Mutational analysis of a minibinder designed against a MerR family regulator

The target is a MerR family DNA-binding transcriptional regulator, possibly a single domain of it. The site is largely helical, a stretch of hydrophobic side chains bordered by loops and charged residues.

Target sequence: MRITEAAKRLGMSPRMLRYREALGLLPPVREQGAHRRFGPEELAAVAQGVELEKRFDVSPAELAFALRVLSEPAVAAAVRDLGVRIGRIQVPRRALDFEKEKALRLLRPSGGAQQAGARDRPRPGRA

Starting binder, a helical design of 65 residues: MKKKKELKKLEKKFDRIIEVVLAAIEYLIITGQFSAEELKEMFKEIFGEDFLEAFEKVLKKIKKQ

Predicted starting complex, target first:
């Protein structure tokens, strides 16, 4: 169906539905040229998006931005960078702890581990 | 930064970003555009493990629906 008829069925203005389309809030066309602008799946997706916007109290522009955060590495990096700068995202605790743990293991005077590595050298080079 | 009010504004904006990202995650799962597993890894890469509890709540809500 055409966008104006779809908008009527969804209970919104054609301008609002075009706005959502421009924001990227409609599901992508999966197949080339074989599909109408709006079928039942597209209408259901828009209706689901509207319901989510109400439930989370988010605007269409906010939802579109969130989709970009998830799909665009540059946007994701900017959001992560903001979170780190304001202290809401920790520098990956796991990565820091892992690097600390690796350093501590290398610095430990565990002769058994070092001796095992040197003596149990399982890599005979090319032979 | 010395400006306490500006930091709190940024914190609120950041918290809002997480909320809208969670809404987008539910949208993408419901519309079949991504698997929950793909989105979990994407979410973790961006926000870290501390926020995965919020992600799991979204999954729990979807399974109830």
């Amino acid at each position: 169906m055409r966008i104006t008829e779809a908008a009527k069925r969804l209970g919104m203005s054609p301008r609002m539905l075009r706005y959502r389309e421009a924001l990227g809030l409609l599901p992508p066309v999966r197949e080339q040229g074989a599909h109408r602008r709006f079928g039942p799946e597209e209408l259901a997706a828009v209706a689901q998006g509207v319901e989510l916007e109400k439930r989370f109290d988010v605007s269409p522009a906010e939802l579109a931005f969130a989709l970009r955060v998830l799909s665009e590495p540059a946007v994701a990096a900017a959001v992560r960078d903001l979170g780190v700068r304001i202290g809401r995202i920790q520098v990956p605790r796991r990565a820091l702890d892992f690097e600390k743990e690796k350093a501590l293991r290398l610095l430990r005077p565990s002769g058994g581990a070092q001796q095992a590595g040197a003596r149990d050298r399982p890599r005979p080079g090319r032979a | 930064m010395k400006k306490k009010k500006e930091l709190k504004k940024l914190e609120k904006k950041f918290d809002r970003i997480i909320e809208v990202v969670l809404a987008a995650i539910e949208y993408l799962i419901i519309t079949g555009q991504f698997s929950a597993e793909e989105l979990k890894e994407m979410f973790k890469e961006i926000f870290g493990e501390d926020f995965l509890e919020a992600f799991e709540k979204v999954l729990k809500k979807i399974k109830k629906q």

All structures and all effects on binding described here are computed rather than measured. Each variant is made from the best design so far and compared with it.

1. E49D shortens an acidic side chain in binder helix 3 that has no steady contact with the target. The variant scores about level with the starting design, which is retained. D49 is likewise uninvolved, probably explaining the indifference, although binder E45 gains a hydrogen bond to target R80.

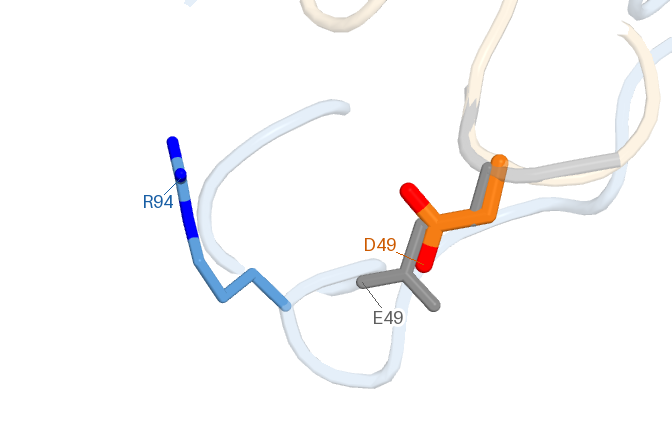
E49D with target R94; in the close-ups, old side chains are gray, new ones orange and target residues blue. The close-ups each come from a single predicted structure, whose polar contacts are dashed; the text goes by what most predictions agree on, which may be fewer bonds.

2. F47Y adds a hydroxyl to a binder helix 2 ring that rests on target V79. The model finds binding about equally likely, and F47 stays. Tyrosine also lies against V79, suggesting that the shared ring does the work.

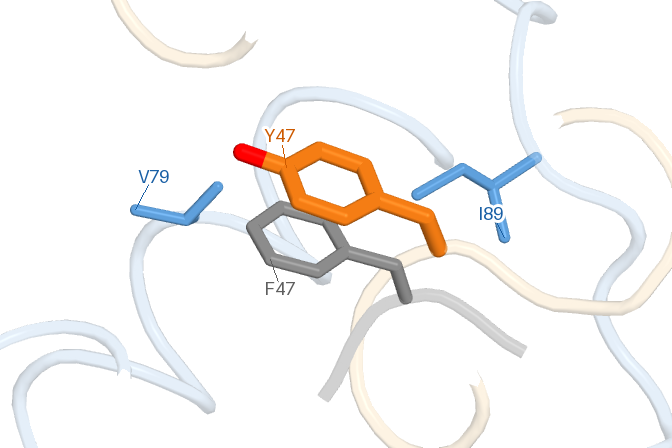
F47Y with target V79 and I89.

3. R16P and I17L alter neighbors in binder helix 1. R16 hydrogen-bonds to the target's D57 backbone, touches V58 and forms a salt bridge with E62, while I17 contacts target F65 and V79. The variant underperforms severely in silico and is dropped. The model cannot place it reliably on the target. Proline removes the charge and lacks the backbone NH that a helix needs, making it the likelier cause, though the mutations are not separated.

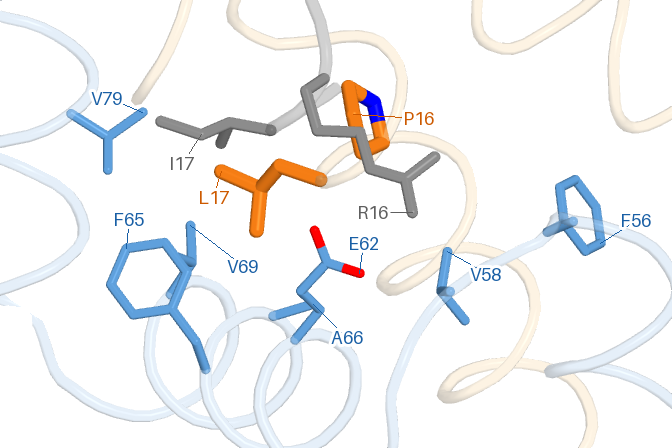
R16P and I17L laid onto the earlier design's pose, with target V58, E62, F65 and V79.

4. E19K and V20A fall in the middle of binder helix 1, where E19 only grazes target F56 and V20 contacts target V58, E62 and A66. This pair scores above the starting design, and both mutations are carried forward. K19 lies along F56 and V58 and hydrogen-bonds to the F56 backbone; A20 keeps only E62, and binder L22 now reaches F56. Lysine plausibly suits this spot by combining a nonpolar stem with a terminal hydrogen-bond donor, but the smaller residue at 20 may also contribute.

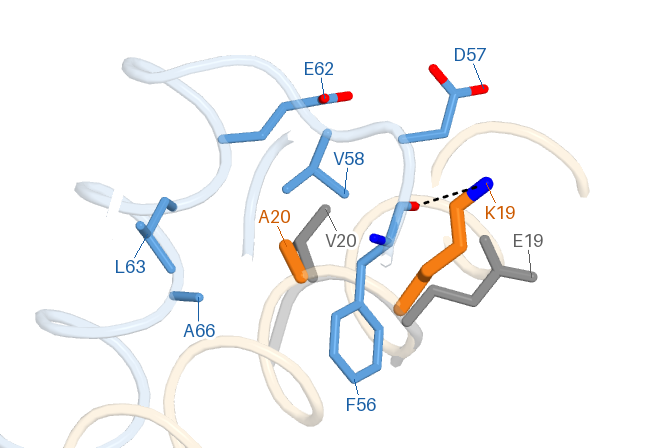
E19K and V20A with target F56, D57, V58, E62 and A66.

5. Y27W enlarges an aromatic residue late in binder helix 1 that sits against target G49 and L52. By the model, the variant is more likely to bind, and it becomes the best design so far. W27 contacts target L25, L26, P27, Q48, L52 and L67 and hydrogen-bonds to the A45 backbone. The indole appears to fill this leucine-rich pocket more completely, while its NH offers a donor for a backbone carbonyl.

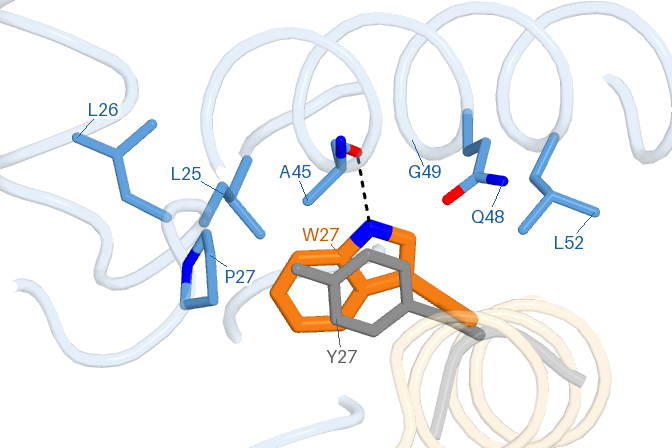
Y27W with target L25, L26, P27, A45, Q48 and L52.

6. R16P is combined with E26M in binder helix 1. R16 engages target D57 and E62, while E26 touches target L52 and pairs with R55. The result scores far below the best design so far and is discarded. P16 makes no lasting contact, and M26 lies against target L52 and F56. Loss of the salt bridges, helix distortion by proline, or both could account for the drop.

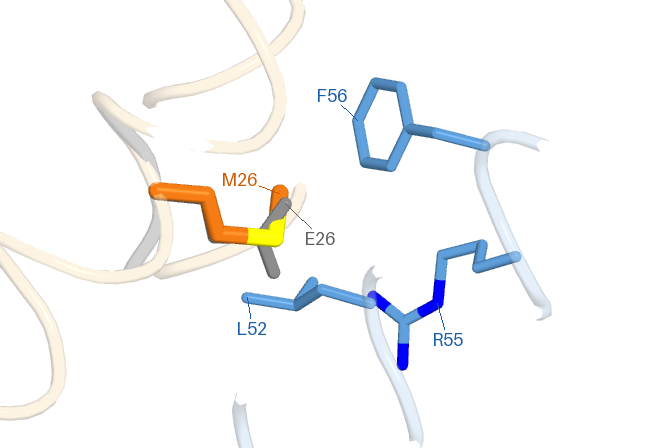
E26M with target L52, R55 and F56.

7. I30N and T31F change the end of binder helix 1, where I30 meets target Q48 and T31 meets target A45. The variant underperforms in silico, so neither is kept. N30 hardly reaches Q48, and F31 finds no partner beyond A45 despite its size. Packing lost at position 30 may therefore go uncompensated, although either mutation could be responsible.

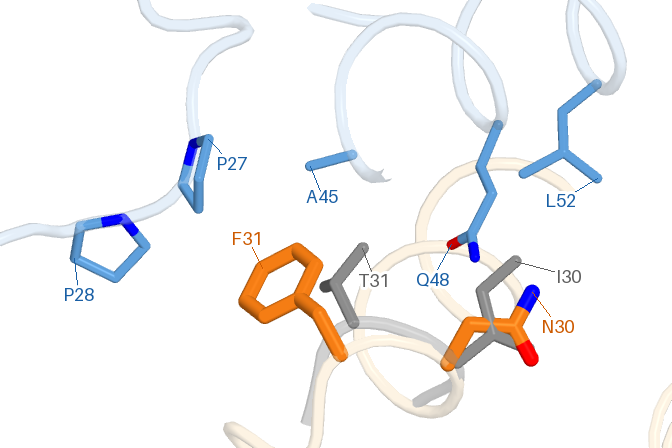
I30N and T31F with target P27, P28, A45 and Q48.

8. L7S and W27F affect opposite ends of binder helix 1: L7 touches target I86, and W27 occupies the leucine-rich pocket. Binding becomes less likely by the model, and both are rejected. S7 loses I86. F27 contacts target A45, G49 and L52, but misses the L25–P27 loop and cannot donate a side-chain hydrogen bond. Reduced hydrophobic burial at either end could explain the outcome.

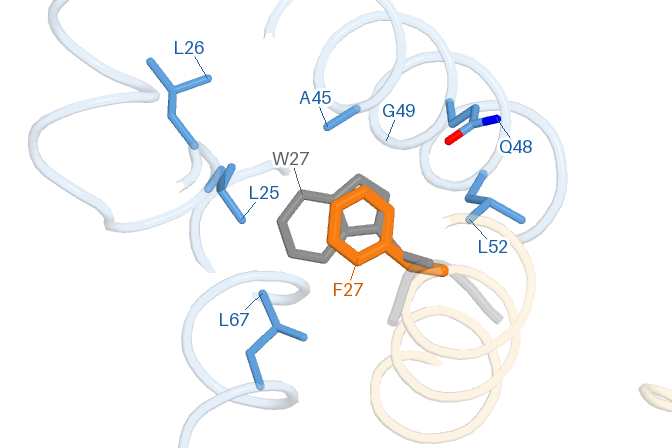
W27F with target L25, L26, A45, G49, L52 and L67.

9. E26K reverses the charge of the binder residue touching target L52 and R55, and E45D shortens a helix 2 residue that merely brushes target R80. The variant scores below the best design so far and is set aside. K26 retains L52 but puts a positive charge beside R55, whereas D45 remains marginal. Repulsion in place of a salt bridge seems the likelier cause.

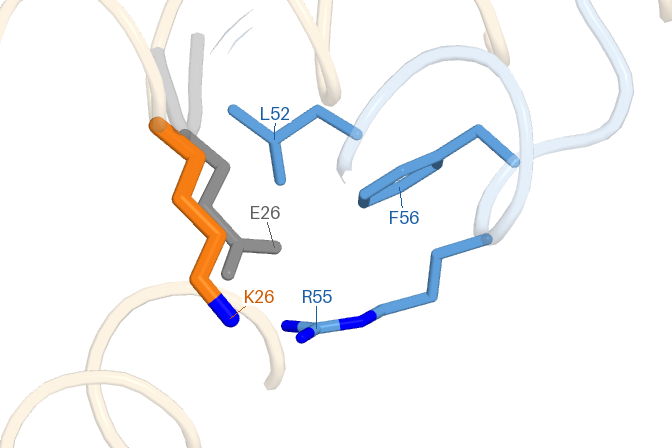
E26K with target L52, R55 and F56.

10. L28A trims a binder helix 1 residue lying on target L67, while E45R reverses the charge near target R80. Together they underperform in silico and are not adopted. A28 no longer reaches the target, and R45 only skims R80. The missing leucine contact is a plausible cost, though an effect of the added positive charge cannot be excluded.

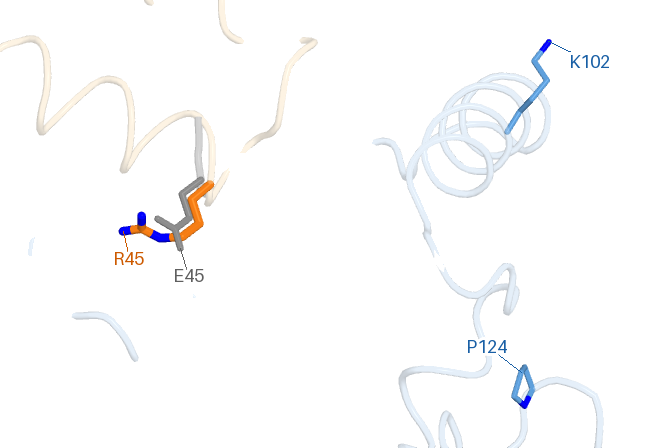
E45R with target K102 and P124.

11. W27F replaces the binder's pocket-filling tryptophan, and I46L alters a helix 2 residue contacting target V69 and A76. The model rates this variant much less likely to bind, and it is dropped. F27 touches target A45, G49, L52 and L67 but again lacks the loop contacts and hydrogen bond; L46 keeps only A76. Both F27 variants are consistent with a preference for tryptophan, although each carries another mutation.

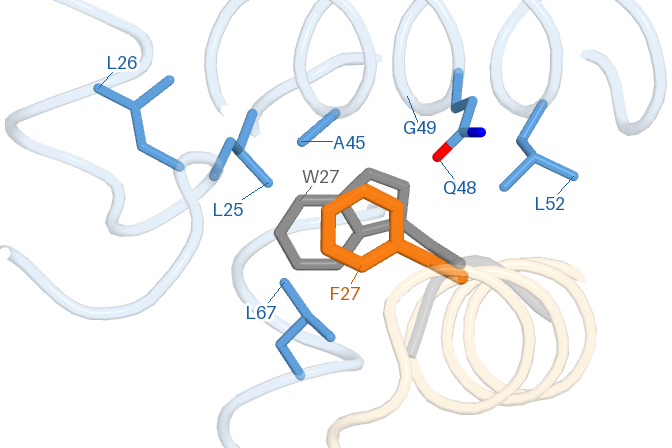
W27F with target L25, L26, A45, Q48, L52 and L67.

12. I46V removes a methyl group from the binder residue facing target V69 and A76. Its performance in silico is essentially unchanged, and I46 is retained. V46 keeps both partners and adds target V79, while binder M42 loses target L70. A smaller β-branched side chain apparently serves this patch equally well.

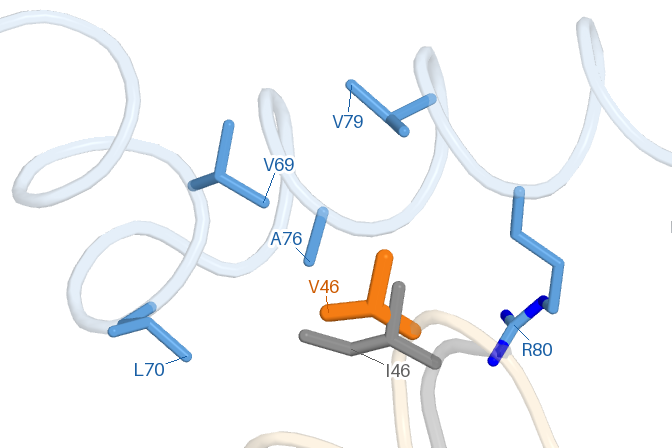
I46V with target V69, L70, A76 and V79.

13. M42I changes a binder helix 2 residue resting on target L70, and K61H replaces a helix 3 lysine lying against the similarly charged target R55. The variant outperforms the best design so far in silico, and both mutations are carried forward. I42 still contacts L70, while H61 stays against R55 and hydrogen-bonds to it. A mostly neutral histidine probably relieves repulsion, though the less flexible isoleucine may share the credit.

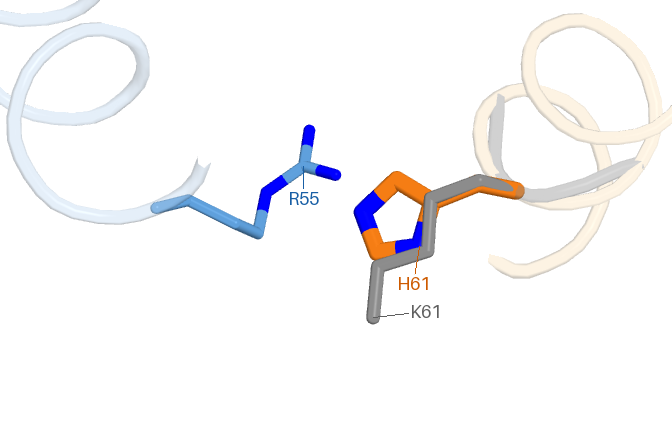
K61H with target R55, the old binder laid onto the new pose.

14. L22M and E26D are conservative changes in binder helix 1, where L22 contacts target F56 and E26 engages target L52 and R55. The pair scores far below the best design so far and is discarded. Both new residues keep those contacts, including the salt bridge, so their own interactions do not explain the drop. Elsewhere, binder K19 loses its hydrogen bond to F56 and binder I25 leaves target L70, perhaps reflecting a shift of the helix.

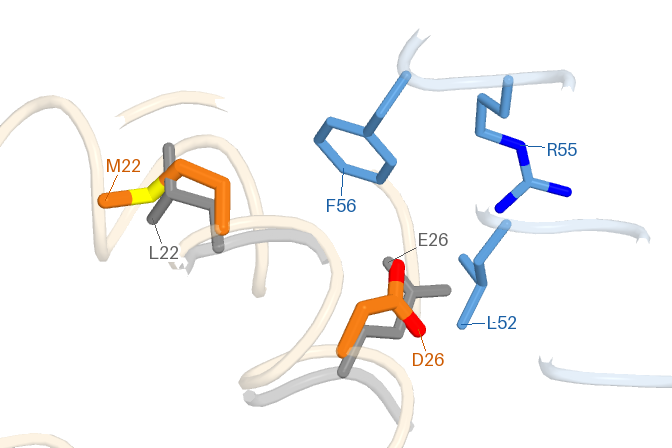
L22M and E26D with target L52, R55 and F56.

15. L10E places a charge where binder helix 1 meets target L82 and I86, and F51A removes a helix 3 ring that touches target R88. The model sees little difference, and neither is adopted. E10 preserves the packing and adds a salt bridge to target R85, whereas A51 loses contact. The gain and loss may cancel, or both may be minor.

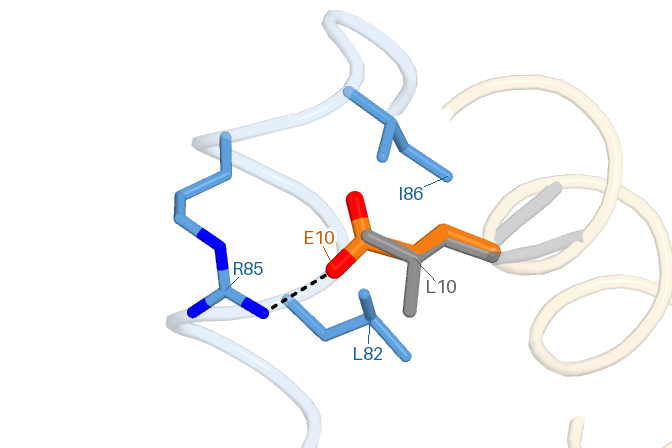
L10E with target L82, R85 and I86, the old binder laid onto the new pose.

16. K19F and A20N change the middle of binder helix 1. K19 contacts target F56 and V58, hydrogen-bonds to the F56 backbone and by now also pairs with D57; A20 touches target E62. The variant underperforms by a wide margin in silico and is rejected. F19 keeps the packing without the polar interactions, N20 contacts V58 instead of E62, and binder L22 loses F56. Removing the lysine's amine and crowding position 20 are both plausible causes.

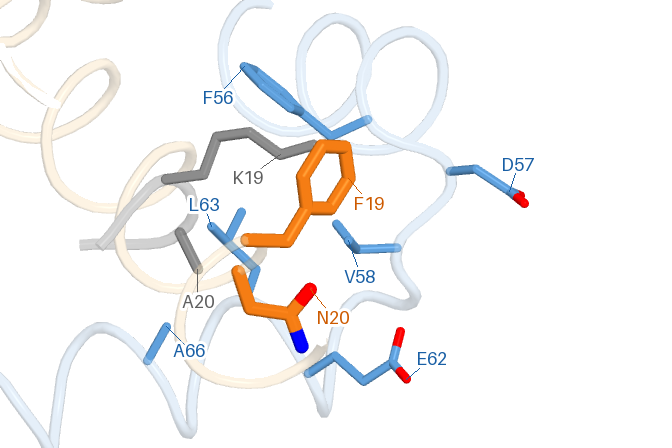
K19F and A20N with target F56, D57, V58 and E62.

17. K19Y replaces the same binder lysine beside target F56, D57 and V58, and A24I enlarges a helix 1 residue facing target A66 and L67. By the model, this variant is less likely to bind, and it is not kept. Y19 only brushes F56 and V58. I24 adds target L63 and L70, but binder I25 loses L70 and W27 loses L67. The extra bulk may displace its neighbors, compounding the loss of lysine's polar interactions.

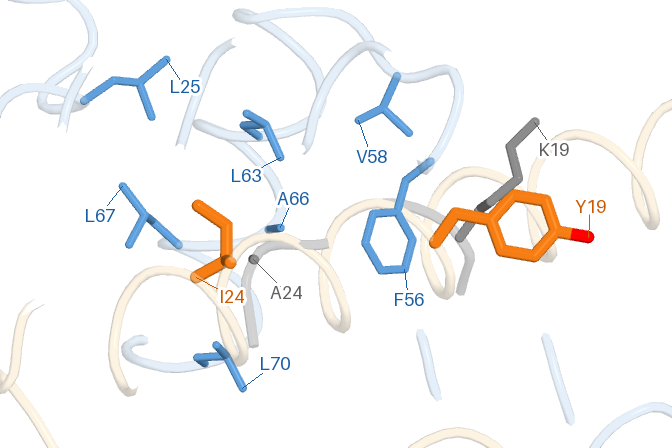
K19Y and A24I with target F56, V58, L63, A66, L67 and L70.

The best design overall is variant 13, which carries E19K, V20A, Y27W, M42I and K61H. It scores far above the starting design, and its interface is predicted with confidence.

Final sequence: MKKKKELKKLEKKFDRIIKAVLAAIEWLIITGQFSAEELKEIFKEIFGEDFLEAFEKVLKHIKKQ

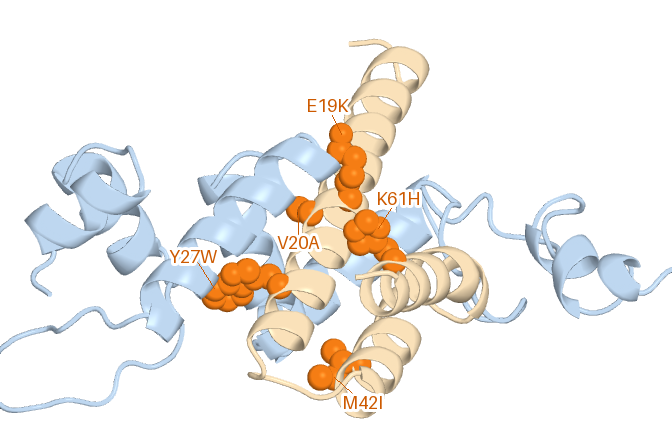
The final complex, with the target pale blue, the binder pale orange and side chains that differ from the start as orange spheres.

The predictions favor a binder whose first helix carries most of the interface on a hydrophobic face. Binder L7, L10 and F14 cover the region around target I86, while I17, V21, A24, I25 and L28 follow the target helix spanning F65 to L70. Binder I42, I46 and F47 add support from helix 2, with valine tolerated at 46 and tyrosine at 47. The clearest preference, and the only gain isolated by a single mutation, is tryptophan at binder position 27, which fills the leucine-rich pocket and hydrogen-bonds to the target backbone.

Around this core, the model favors polar side chains matched to the target's charges: binder R16 and K19 toward target E62 and D57, and binder E26 and H61 toward target R55. Alanine appears to suit binder positions 20 and 24. Judging from paired mutations, the predictions disfavor proline at 16, aromatic residues at 19, phenylalanine at 27, positive charge beside target R55, and smaller or polar replacements at 7, 28 and 30. Glutamate is the safest choice at 26, since even the aspartate variant, which keeps the salt bridge, scores far lower.